# Fitting a nanobody to acylphosphatase

This site on acylphosphatase posed a problem of mixed chemistry. Positively charged side chains lay among aromatic and aliphatic ones, so a binder had to cover nonpolar surface without burying charge unpaired.

Target sequence: MCRAHVTVRGRVQGVAFRYFTKEKANSLGVKGWVRNLPDGRVECELEGRVDAVKSLIDFLREGPRLAKVTGLDVEWLEYSGRYNDFRIVF

Starting nanobody: EVQLVESGGGLVQAGGSLRLFCAASGFTVGYDQMAWLRQAPGKRREWVALILIGGETAYADSVKDRFTISRDNAKNTVSLQMNSLKPEDTAIYFCARLKDDEIILWGQGTQVTVSS

Predicted complex (target, then binder):
């Protein structure tokens, strides 16, 4: 079990990025949240099994369909146990 | 009343084609992201096709080059042209309206059955 804080740069807003992030997180059993930042980035926090969280980060680095990811920053954190689902937040 | 109504489903032999229609009321389809999703028996609902506000489209790998999503703003409809159908395309197909990357509205769905 691990936790990661991730920020994503590129053409990542207005392209259903958060939708595909949530769908992928649910398929992997990853909990946490995803949101758009006012500066055009996407920010998320991912918590779950290490292999599942790494798989989700790989998905984000590639970028879903119409997104164009130009950069991605990961900060690894201690598992908190506080998330029960994966949500789009605002 | 805000709603989406799907039509055009039916029974078709493998290799055949169908065109699904989604009629919107209570809002204008051109101002939102719209999608087609499907749910086969015993499976999770899966995304099939997406059209952005600007008209860009994307498809699930399983349907790429066989399905085409389009939007008719004058008729306030979204459609899905499905070619080269396979038995694995058998599902209930749903039209969906997205706002802020969340689905906020579904239709009742239309059944597509592809026989071998």
């Amino acid at each position: 079990m691990c936790r990661a804080h991730v920020t994503v740069r590129g053409r990542v807003q207005g392209v259903a990025f958060r939708y595909f992030t949530k769908e992928k997180a649910n398929s992997l059993g990853v909990k946490g949240w995803v949101r758009n930042l006012p500066d055009g980035r996407v920010e998320c926090e991912l918590e779950g099994r290490v292999d599942a969280v790494k798989s989700l980060i790989d998905f984000l680095r590639e970028g879903p369909r119409l997104a164009k990811v130009t950069g991605l920053d990961v900060e690894w954190l201690e598992y908190s146990g506080r998330y029960n689902d994966f949500r789009i937040v605002f | 009343e805000v709603q989406l109504v799907e039509s055009g489903g039916g029974l078709v032999q493998a290799g055949g084609s169908l065109r699904l229609f989604c009629a919107a009321s209570g809002f204008t389809v051109g101002y939102d992201q719209m999608a087609w999703l499907r749910q086969a028996p015993g499976k999770r609902r899966e995304w099939v096709a997406l059209i952005l506000i600007g008209g860009e489209t994307a498809y699930a790998d399983s349907v790429k080059d066989r399905f085409t999503i389009s939007r008719d703003n004058a008729k306030n409809t979204v459609s899905l042209q499905m070619n080269s159908l396979k038995p694995e395309d058998t599902a209930i197909y749903f039209c969906a309206r997205l706002k802020d990357d969340e689905i906020i509205l579904w239709g009742q769905g239309t059944q597509v059955t592809v026989s071998s």

All structures and binding outcomes here are computed predictions, with no laboratory measurement behind them. Residues are numbered sequentially along each chain, not by an antibody scheme. Every swap was made in the nanobody, and each variant was compared with the parent sequence, the best design up to that point.

## E102L

E102, in CDR3, formed a salt bridge with target K22 and rested against I88. With E102L, predicted binding improved, and this variant became the parent sequence. Leucine gave up the bridge but touched both I88 and F90. Covering that nonpolar pair was probably worth more than the ion pair.

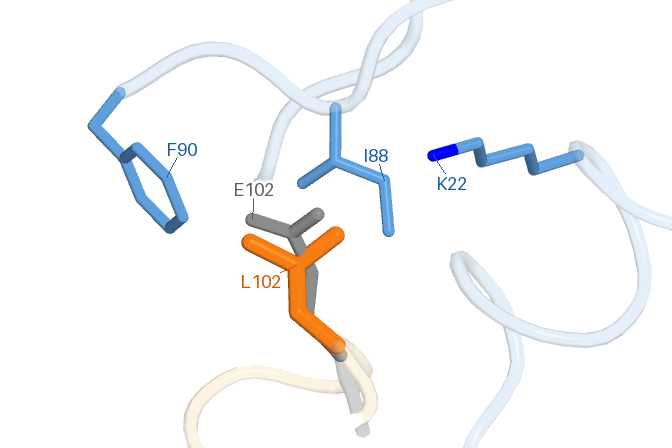
E102L beside target K22, I88 and F90, with the old side chain gray, the new one orange and target residues blue. In every panel, a dashed line is a polar contact in that particular model; the text goes by what most predictions agree on, which may be fewer bonds.

## Q33M/T57W/L102W

Q33 in CDR1 grazed target G14 and A16, T57 in CDR2 grazed L66, and L102 covered I88 and F90. Together, these swaps badly hurt predicted binding. No reliable bound structure emerged. Two new tryptophans may have crowded the interface, but no single swap could be blamed.

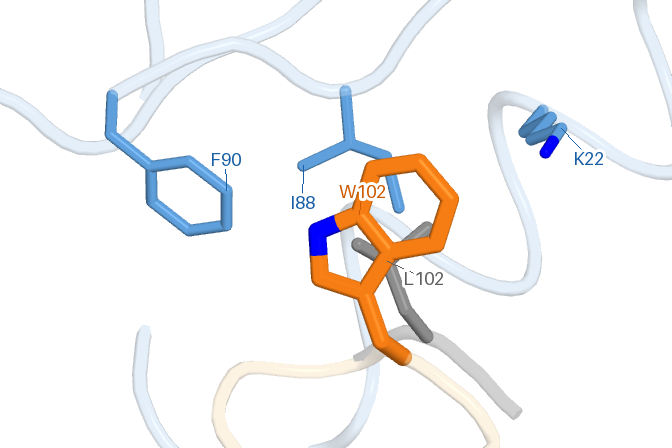
L102W beside target K22, I88 and F90.

## Q33A/L98M

Q33 lay at the edge of target G14 and A16, while L98 in CDR3 leaned on Y19. Q33A/L98M was predicted to enhance affinity, and both swaps were kept. A33 made no persistent contact, and M98 still met Y19. Flexible methionine may have fitted the ring better, or losing glutamine may have spared a poorly paired polar group; the contacts did not settle the matter.

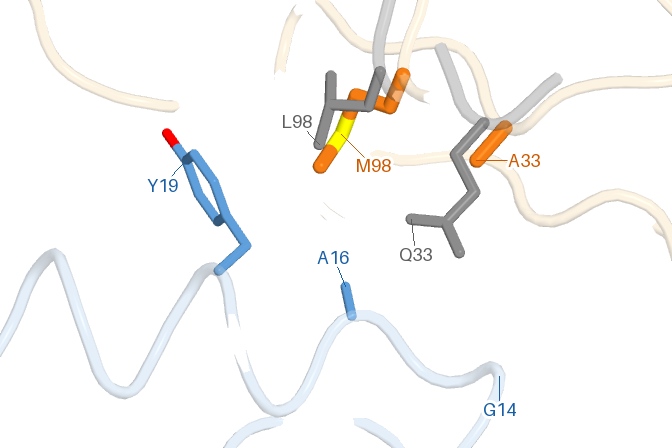
L98M and Q33A with target G14, A16 and Y19.

## L52V/A58T/Y59D

In CDR2, L52 touched target V15 and L66, A58 touched R65 and L66, and Y59 now only brushed R65. The combination was favorable for predicted binding and entered the parent sequence.

V52 kept both nonpolar partners, T58 kept L66, and D59 formed a salt bridge and a backbone hydrogen bond with R65. Nearby, binder L50 switched from target F20 to A16, and binder W47 lost R65. The new charge pair was a plausible source of the gain, though its effect was not isolated.

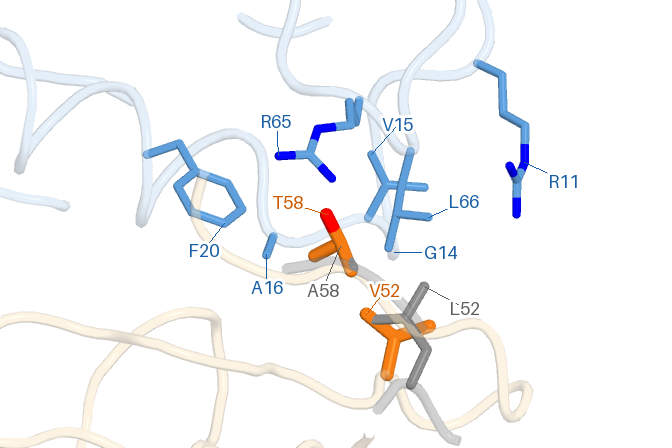
L52V and A58T near target V15, A16, R65 and L66.

## V52L/D59Y/M98L

V52 sat against target V15 and L66, D59 paired with R65, and M98 met Y19. Restoring the starting residues undermined the modelled interaction. Both leucines retained their positions' partners, and binder L50 returned from A16 to F20, but Y59 made no lasting contact. Losing the bonds to R65 was the clearest candidate cause.

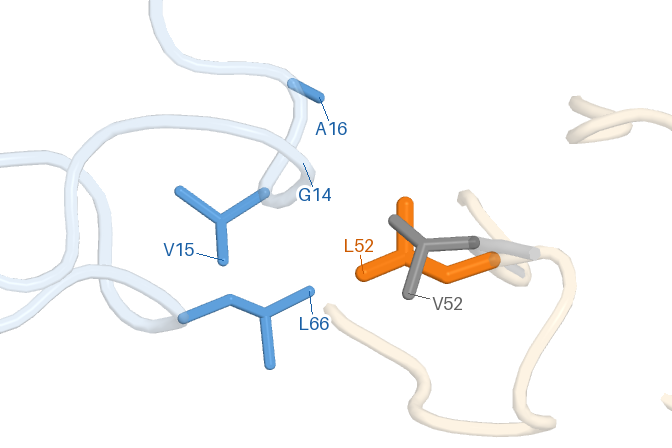
V52L beside target G14, V15, A16 and L66.

## V52N

V52 presented a small hydrocarbon surface to target V15 and L66. The predicted effect of V52N was much weaker binding. The complex could not be modelled with confidence. Asparagine is close to valine in size, so the likely fault was a polar amide among side chains that could not hydrogen-bond to it.

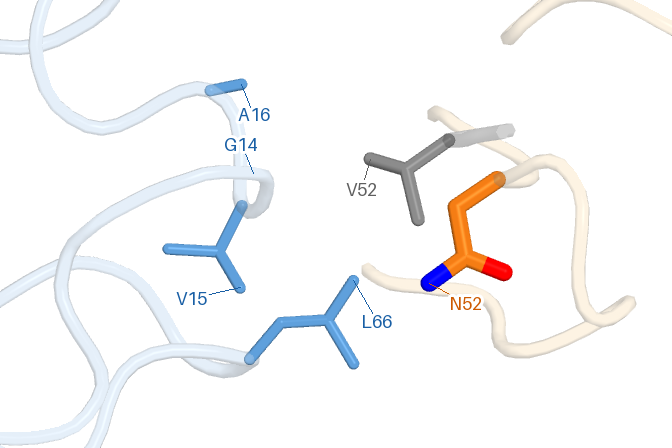
V52N beside target G14, V15, A16 and L66.

## D100G/D101E

In CDR3, D100 rested on target F90. D101 touched A16, R18 and Y19, hydrogen-bonded to the backbone of F17 and R18, and formed a salt bridge with R18. With D100G/D101E, predicted binding weakened sharply. No dependable placement was found. Glutamate preserved the charge, but its extra methylene may have misaligned those bonds, while glycine may have loosened the loop.

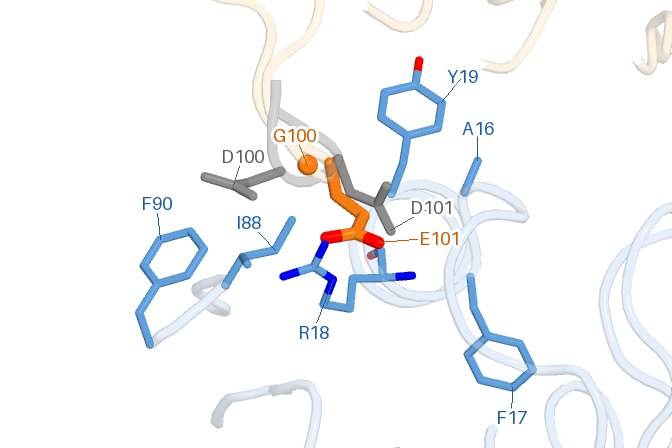
D101E and D100G, laid onto the parent sequence's pose, near target A16, F17, R18, Y19 and F90.

## M98G

M98 lay against the target's Y19. Swapping it for glycine severely hurt predicted binding. The model gave no trustworthy arrangement of the chains. Glycine probably left the ring uncovered and made CDR3 more flexible, whereas both leucine and methionine had supplied a packing surface.

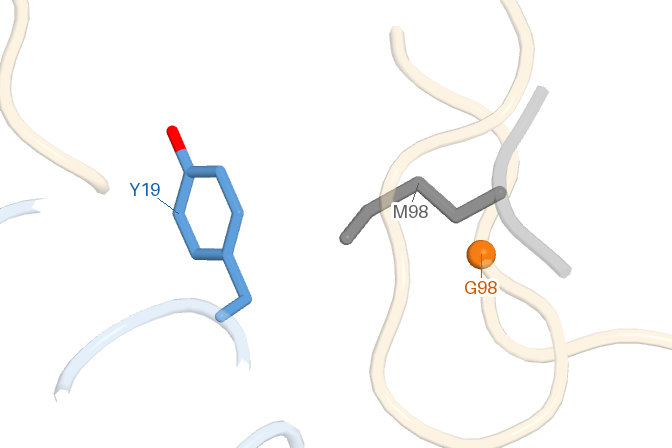
M98G beside target Y19.

## L50F/T57Y/D100N

L50 in CDR2 touched target A16, T57 skimmed L66, and D100 met F90. This variant was predicted to reduce affinity greatly. Yet F50 reached both A16 and L66, Y57 and N100 kept their predecessors' contacts, and binder T58 gained a hydrogen bond to R65. The contacts did not explain the loss, although added bulk or the missing negative charge might have contributed.

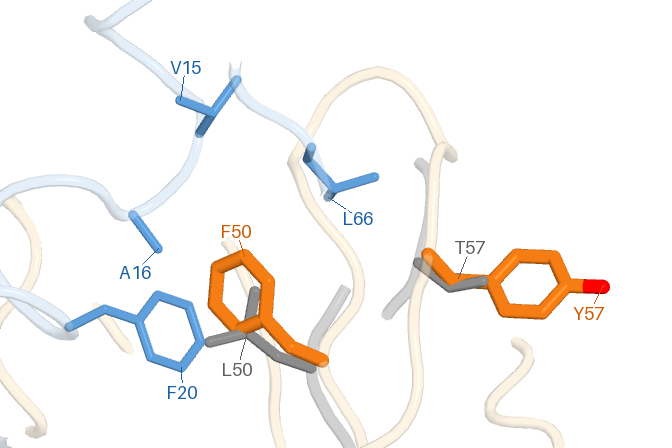
L50F and T57Y near target V15, A16, F20 and L66.

## V52T/L102E

V52 covered target V15 and L66, and L102 covered I88 and F90. V52T/L102E was unfavorable for predicted binding. T52 only grazed G14 and L66, while E102 recovered the K22 salt bridge, kept I88 and lost F90. Both swaps traded nonpolar packing for polarity, and the restored bridge apparently could not compensate.

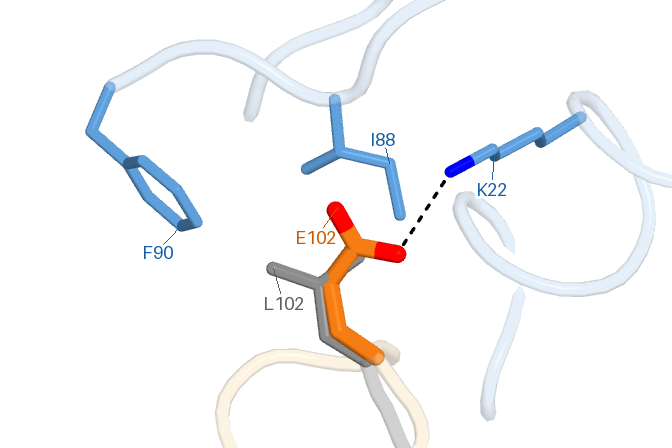
L102E beside target K22, I88 and F90.

## E56Y/D59E/D101S

E56 in CDR2 paired with target R11 and touched L66, D59 paired with R65, and D101 bound R18 and the adjoining backbone. These swaps deeply undermined the modelled interaction. No convincing complex remained. Two arginine partners had lost their charge and the third had been lengthened, so several causes were possible.

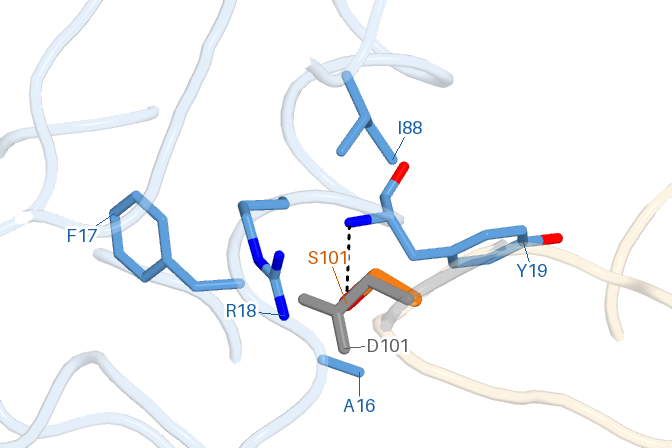
D101S near target A16, F17, R18 and Y19.

## D101Q

D101 held its carboxylate against target R18 and the backbone of F17 and R18. The predicted effect of D101Q alone was far weaker binding. The nanobody could not be placed reliably. Glutamine is longer and neutral; considered alongside the glutamate and serine variants, this suggested that the site needed both aspartate's charge and its short reach.

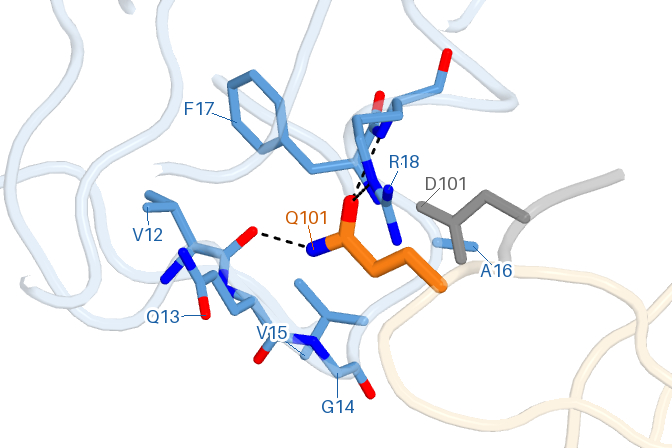
D101Q beside the target segment from V12 to R18.

## V52I/L102H

V52 contacted target V15 and L66, and L102 contacted I88 and F90. With V52I/L102H, predicted binding fell steeply. Both new residues kept those partners, but binder L50 moved from A16 to F20 and binder E56 lost L66. Isoleucine may have displaced its neighbours, or histidine may have been too polar for its patch; the modest contact changes did not account for so large a drop.

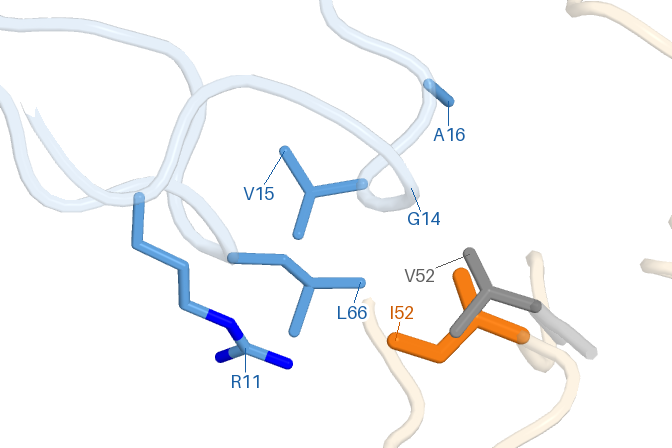
V52I near target R11, V15, A16 and L66.

## D59L/D100W/L102A

D59 bonded to target R65, D100 touched F90, and L102 spanned I88 and F90. This combination greatly hurt predicted binding. It yielded no credible bound structure. Removing two negative charges, inserting a bulky ring and shortening the leucine could each have played a part.

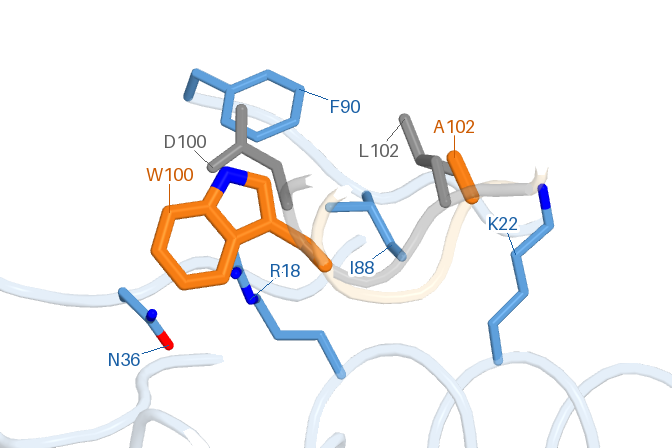
D100W and L102A, laid onto the parent sequence's pose, near target R18, K22, I88 and F90.

## L50A/D100G

L50 rested on target A16, and D100 on F90. L50A/D100G was predicted to reduce affinity drastically. The binding geometry was left uncertain. Both swaps removed packing surface, and although both variants containing D100G fared badly, that swap was never tested alone.

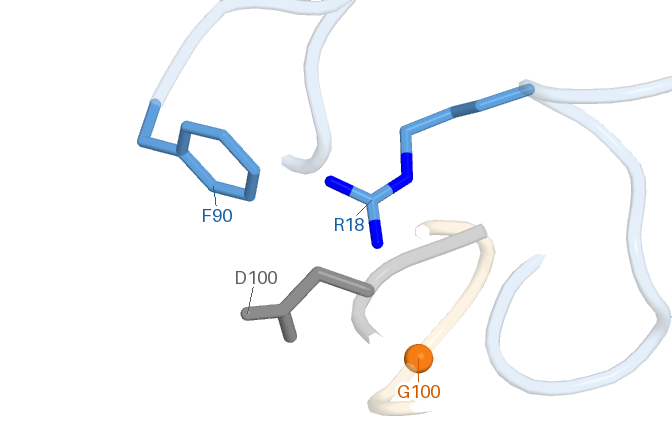
D100G beside target R18 and F90.

## D100E

D100 touched target F90 without pairing with R18. D100E was roughly neutral for predicted binding, so the parent sequence stayed unchanged. Glutamate kept F90 and reached R18 to form a salt bridge. The costs of desolvating and ordering the longer side chain may have cancelled that benefit.

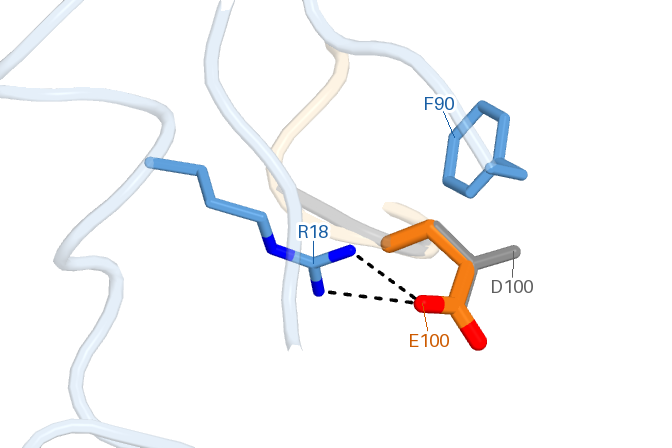
D100E beside target R18 and F90.

## The resulting design

The best design carried Q33A/L52V/A58T/Y59D/L98M/E102L. It was predicted to bind far better than the starting nanobody, with a confidently modelled interface.

Final nanobody: EVQLVESGGGLVQAGGSLRLFCAASGFTVGYDAMAWLRQAPGKRREWVALIVIGGETTDADSVKDRFTISRDNAKNTVSLQMNSLKPEDTAIYFCARMKDDLIILWGQGTQVTVSS

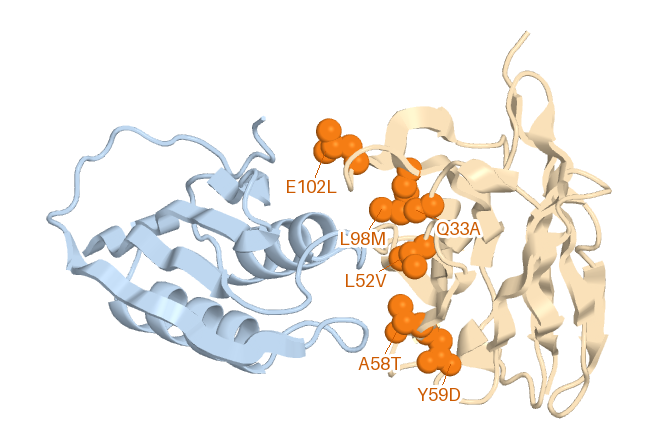
The final complex, with the target pale blue, the binder pale orange and side chains that differ from the start as orange spheres.

## What this target wants

The predictions favored acidic partners for the target's arginines. Binder D101, which engaged R18 and the neighbouring backbone, tolerated none of the replacements tried. D59 and framework D61 paired with target R65, and E56 with R11, although these pairs were not tested individually. Position 100 accepted either aspartate or glutamate.

Between the charges, the predictions favored nonpolar side chains of moderate size: binder V52 against target V15 and L66, L50 against A16, M98 against Y19, and L102 across I88 and F90. Binder W47 added packing on Y19 and F20, I103 on Y19, and T58 on L66.

The models argued against a polar residue at 52, glycine at 98 and any of the tested changes at 101. Variants adding aromatic bulk also fared poorly, though always with other swaps present. An extra salt bridge was no guarantee of a predicted gain, and at 102, covering the nonpolar patch was preferred to pairing with target K22.